# Shaping a minibinder for an Actinoplanes effector-binding protein

The binder covers a surface of strands flanked by helices and loops, rich in aromatic and aliphatic side chains and dotted with charges. This surface belongs to the transcription activator effector-binding protein from Actinoplanes, and the 63-residue minibinder meets it with its N-terminal loop, helix 1 and helix 3. Nothing here has been tested at the bench: all structures and effects on binding are a model's predictions.

Target sequence: MIYHIEDRVLTAQDTVVSRASMPVAQLPEWIASVYAQVRHYLSDRGVRADGPPFARYALHEGVVDVEAGFPVLGSVVGNGRITASRLPGGPAAVTTHFGRYEDIGGAHEAVHDWLTERGLEHAGPHWEVYYTNPAAQPDTDTWSTDVVWPYRDAAGRRSPAGSGSRDRGEEA

Starting binder: LTERELYGFAPHVEDIFYRAEQEGVENSRESIRRFVEENYPDASPDLVDALVRALDAARRLEQ

Each step mutates the baseline, meaning the best design so far, and is judged against it.

## The face of helix 1

What does H12W do in helix 1, where the binder's His12 rests against target Tyr101 and Glu102?

Predicted affinity falls sharply, and the mutation is dropped. The model cannot place this variant with confidence, so there are no contacts to explain the fall.

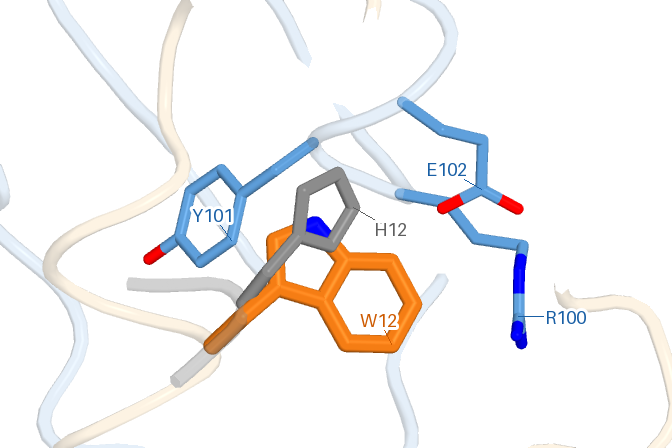
H12W beside target Arg100, Tyr101 and Glu102, with the old side chain gray, the new one orange and target residues blue. The close-ups each come from a single predicted structure, whose polar contacts are dashed; the description keeps to bonds found in a majority of the models.

How does D15Y fare, replacing a helix 1 aspartate that touches target Pro134 and Trp143?

It ranks higher and becomes the baseline. Tyr15 keeps both neighbors, reaches target Thr140 and forms a hydrogen bond with target Arg100. An aromatic ring probably suits the proline and tryptophan surfaces better than a carboxylate, which prefers water.

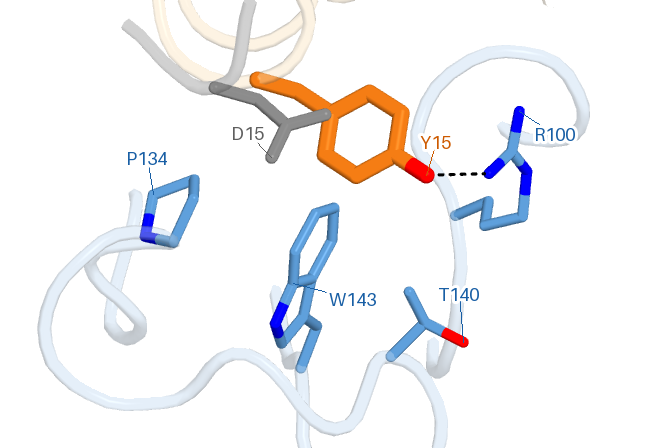
D15Y among target Arg100, Pro134, Thr140 and Trp143.

With Tyr15 in place, His12 still touches target Tyr101 and Glu102 and also hydrogen-bonds to the Glu102 backbone. What does H12W do here?

The calculation strongly disfavors it, so the baseline stands. Again no reliable binding arrangement emerges, leaving the cause open.

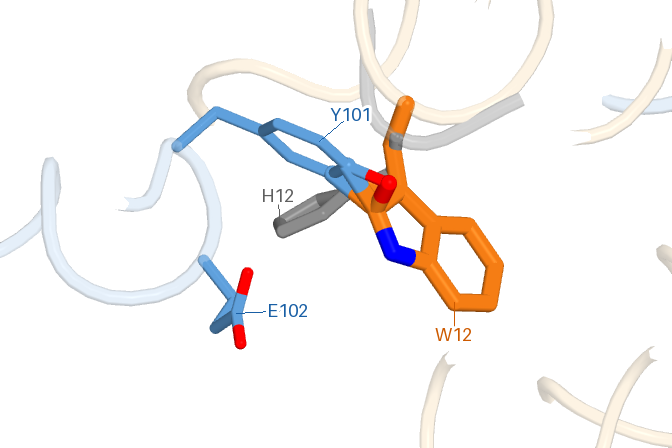
H12W next to target Tyr101 and Glu102.

## Helix 3 and the N-terminal loop

What comes of A54G, which removes a helix 3 methyl group lying against target Pro28?

The ranking is about the same, and alanine stays. Gly54 only grazes target Pro28 and Ala32, and binder Ala50 loses Pro28. Meanwhile binder Phe9 gains target Leu27 and binder Val13 gains Ala32, which may offset the losses.

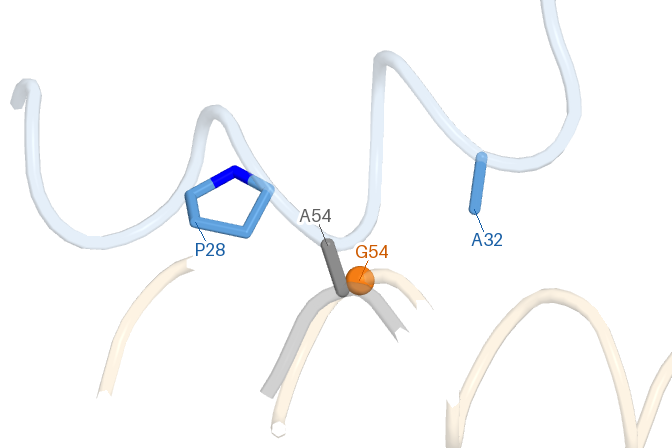
A54G near target Pro28 and Ala32.

In the binder's loop, Tyr7 lies against target Tyr57, His108 and His126. What is the effect of Y7P?

The variant is expected to be a weaker binder and is set aside. Pro7 retains only His108, and binder Arg4 loses its contact with target Gly105 and its salt bridge to Glu109. New contacts from binder Leu1, Glu3 and Val13 apparently cannot make up for those losses.

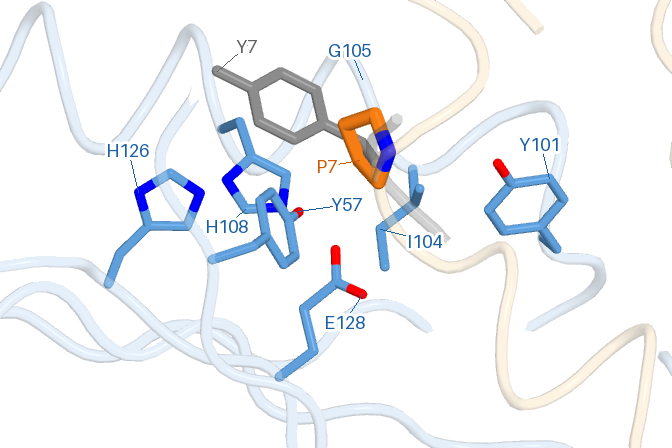
Y7P with target Tyr57, His108 and His126.

And G8W, at the neighboring loop glycine, whose backbone hydrogen-bonds to target Glu128?

It ranks far lower, and Gly8 is kept. The model finds no trustworthy placement. There may be no room for an indole where the backbone approaches so closely, or the loop may need a bend that glycine adopts easily.

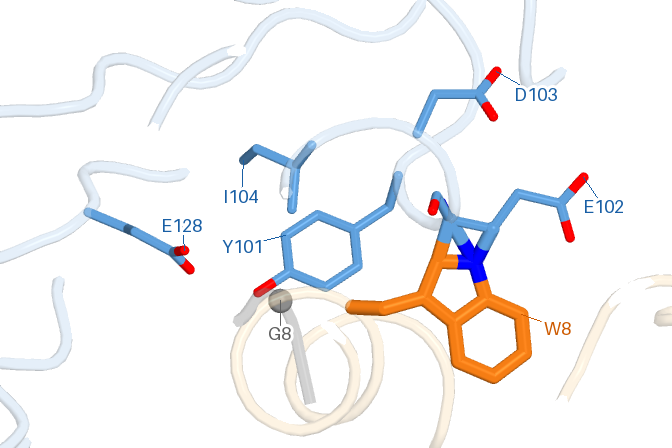
G8W near target Tyr101, Ile104 and Glu128.

What happens with A58K, at a helix 3 alanine that just brushes target Ala32?

Predicted affinity rises, and the mutation is carried forward. Lys58 lies against Ala32 and hydrogen-bonds to its backbone. The longer side chain likely spans a gap that alanine leaves open, bringing an amino group to a backbone carbonyl.

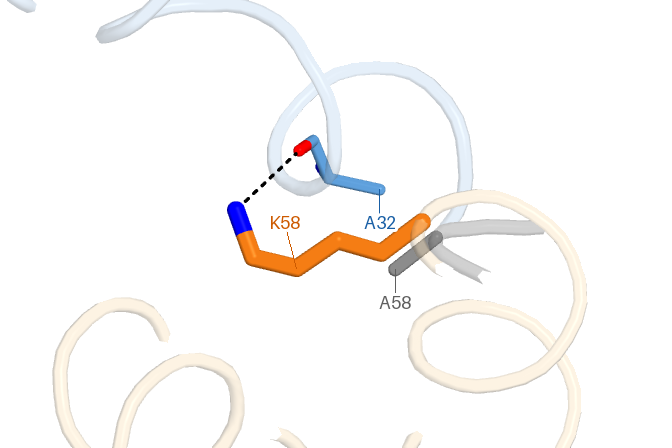
A58K beside target Ala32.

## Helix 1 and the two ends of the chain

How does H12W/A20L fare, when His12 touches target Tyr101 and Glu102 and Ala20, farther along helix 1, has no lasting target contact?

The calculation favors the pair, and both join the baseline. Trp12 lies against the same two residues, while Leu20 still makes no steady contact. Binder Tyr40 gains target Glu102, whereas binder Ala10 and Val13 lose target Tyr130 and Ile31, respectively.

Tryptophan therefore can fit at position 12. Leu20 might steady the binder's fold around it, but Lys58 has also arrived since H12W was last tried, and A20L is never tried alone, so no single mutation can take the credit.

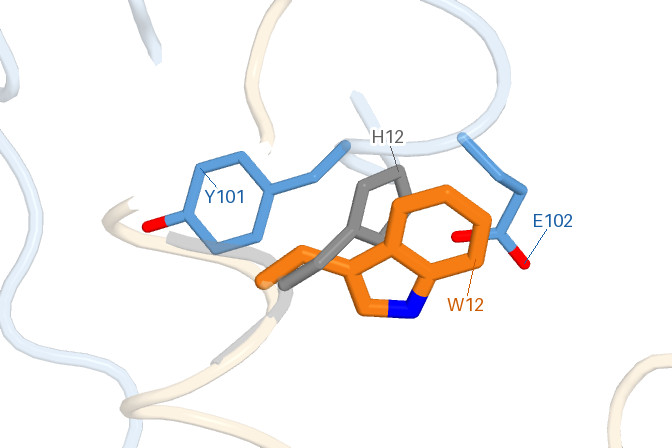
H12W against target Tyr101 and Glu102.

What about Y7H/L61H, changing the loop tyrosine on target Tyr57 and His108 along with the helix 3 leucine on target Ser33?

Predicted affinity hardly moves, and neither mutation is adopted. His7 touches and hydrogen-bonds to both Tyr57 and His108 and also meets target Gly105, while His61 stays on Ser33. The new bonds may only repay the cost of shedding water, though the two mutations could also mask each other.

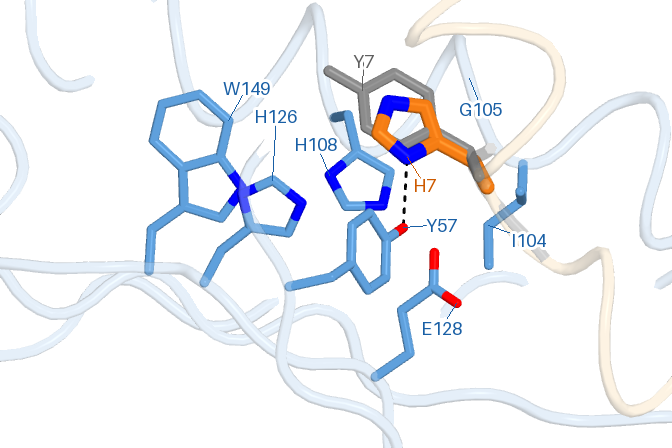
Y7H among target Tyr57, Gly105 and His108.

Binder Glu14, in helix 1, skims target Ala32 and Tyr35. Where does E14M rank?

It comes out roughly level, leaving the baseline unchanged. Met14 makes only glancing contact with target Ile31 and Tyr35, and binder Lys58 loses its hydrogen bond to the Ala32 backbone. The position seems too peripheral for methionine to bury much surface.

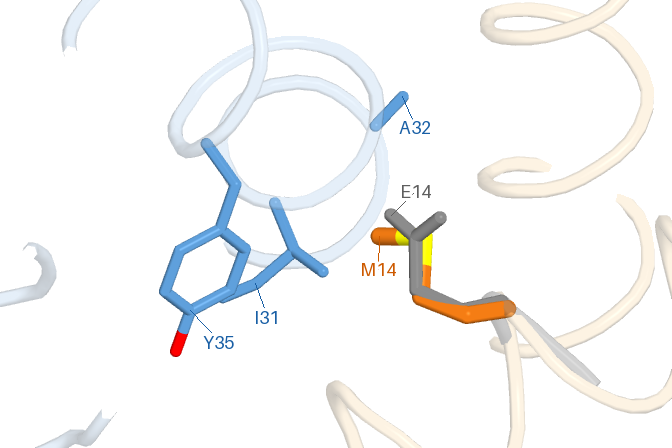
E14M near target Ile31, Ala32 and Tyr35.

What follows from L6V, which shortens a loop leucine nestled against target Val24, Tyr57 and Leu59?

A weaker binder is expected, so Leu6 remains. Val6 holds Tyr57 and Leu59 but trades Val24 for target Leu27. Elsewhere, binder Glu3 reaches Leu59 and binder Tyr7 hydrogen-bonds to target His126. Despite those additions, leucine's longer reach probably fills this nonpolar patch better.

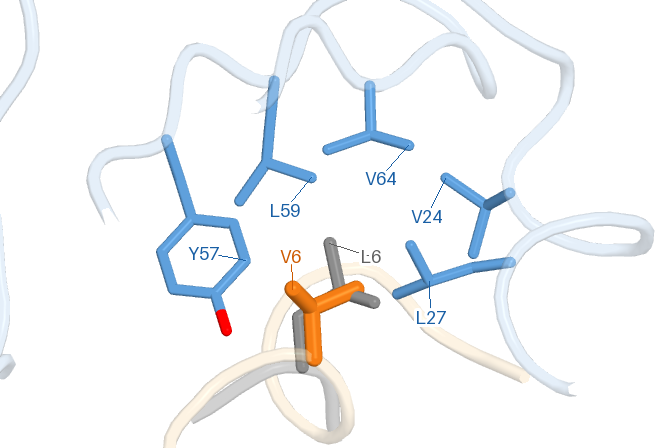
L6V among target Val24, Leu27, Tyr57 and Leu59.

## The face of helix 3

Binder Arg53 rests on target Pro28 and Glu29, forms a salt bridge with Glu29 and hydrogen-bonds to the backbone of target Ala25. What does R53Y do?

Predicted affinity falls, and arginine is retained. Tyr53 still touches Pro28 and Glu29 and hydrogen-bonds to the latter, but the salt bridge and backbone bond disappear, and binder Leu61 leaves target Ser33. A neutral hydroxyl seems a poor substitute for a charged group that can serve several acceptors.

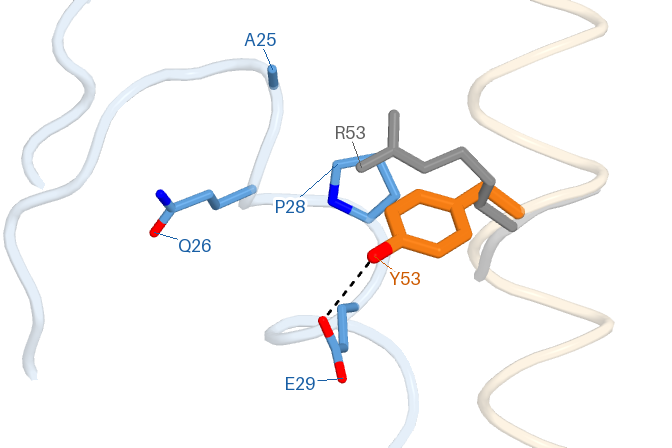
R53Y with target Ala25, Pro28 and Glu29.

How does the calculation treat L61A, trimming the leucine that meets target Ser33 at the end of helix 3?

It shows no real preference, and the baseline holds. Ala61 scarcely reaches Ser33, suggesting that leucine's contact with this small polar residue contributes little.

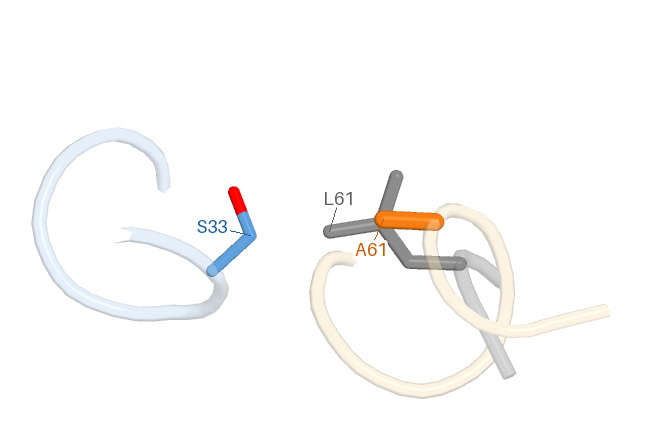
L61A beside target Ser33.

## The loop and both contact helices

What results from L6A/Y7D, where binder Leu6 touches target Val24, Tyr57 and Leu59, and binder Tyr7 touches target Tyr57 and His108?

This variant is expected to be a much weaker binder and is discarded. Its position on the target is uncertain. Losing two large side chains and adding a charge plausibly undoes the loop's packing, but their shares cannot be separated.

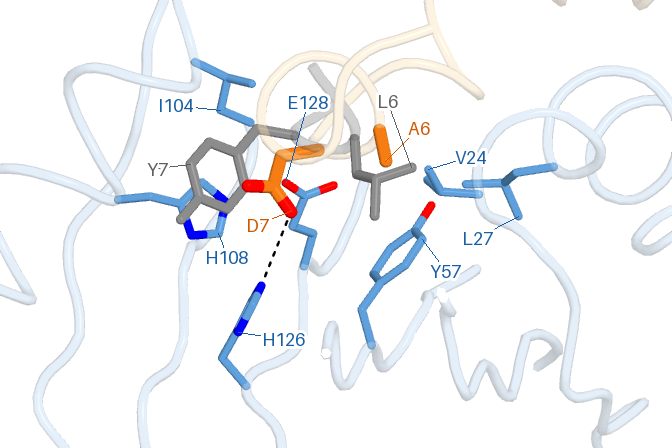
L6A/Y7D near target Val24, Tyr57, His108 and His126.

Back at the helix 3 alanine on target Pro28, what is the effect of A54E?

It is heavily disfavored by the calculation, so Ala54 stays. No dependable complex is predicted. Since glycine is tolerated here, the likely trouble is forcing a larger, charged side chain into a close, nonpolar contact.

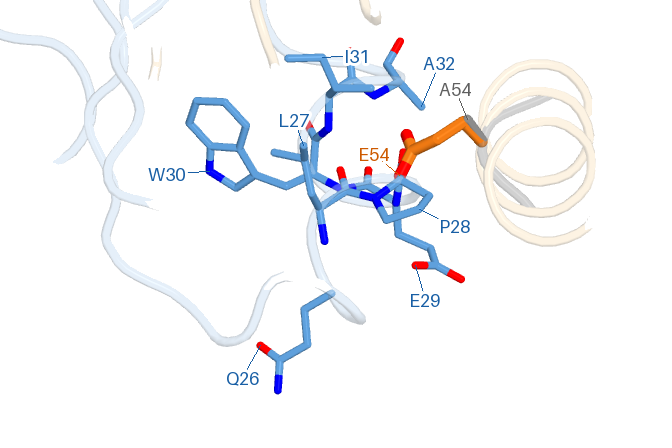
A54E laid onto the earlier design's pose, near target Pro28, Glu29, Ile31 and Ala32.

What does P11E do early in helix 1, where the binder's proline sits against target Tyr101 and Tyr130?

The variant ranks higher and becomes the baseline. Glu11 keeps both tyrosines, and binder Ala10 regains Tyr130. Binder Tyr18 shifts from target Ala135 to Pro134, while binder Tyr15 loses Pro134 and binder Leu6 loses its packing against target Tyr57. Glu11 forms no salt bridge, so the gain may come from the helix settling differently without proline, though the contacts do not establish this.

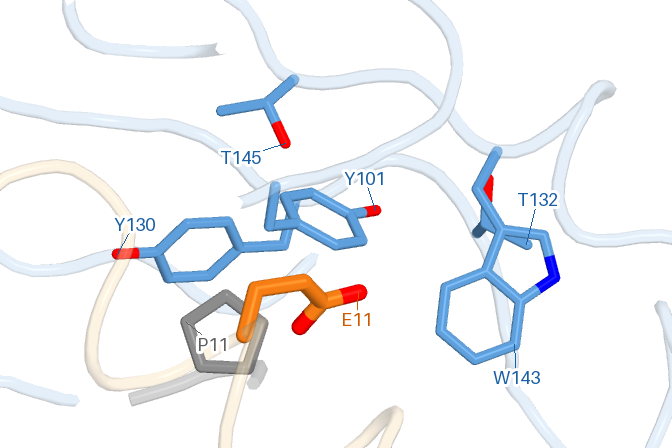
P11E against target Tyr101 and Tyr130.

## The whole interface

The best design combines P11E/H12W/D15Y/A20L/A58K, and its predicted affinity is far above that of the start.

Final binder: LTERELYGFAEWVEYIFYRLEQEGVENSRESIRRFVEENYPDASPDLVDALVRALDAKRRLEQ

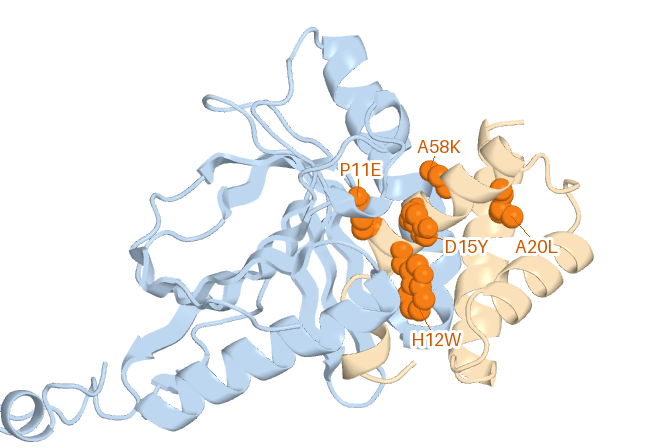
The final complex, with the target pale blue, the binder pale orange and the side chains that differ from the start as orange spheres.

The final interface is modelled with confidence, although the hydrogen bonds first seen from binder Tyr15 and Lys58 do not appear in it. Tyr15 now lies against target Tyr101, Thr140 and Trp143.

In the binder's loop, the predictions favor leucine at position 6 for target Val24 and Leu59, an aromatic ring at 7 for target Tyr57 and His108, and glycine at 8, with its backbone bonded to target Glu128. In helix 1, Phe9 and Ala10, never varied, cover target Ile31. Glutamate is preferred to proline at 11, and tyrosine to aspartate at 15. Tryptophan at 12 is favored only in designs that also carry Leu20 and Lys58.

In helix 3, the predictions favor arginine at 53 for target Glu29, a very small residue at 54 against target Pro28, and lysine over alanine at 58. Positions 14 and 61 appear indifferent to the changes tried. The calculations argue against shrinking the side chains at 6 and 7 to the point of losing their packing, adding bulk at 8, giving up the salt bridge at 53, or placing a larger, charged residue at 54.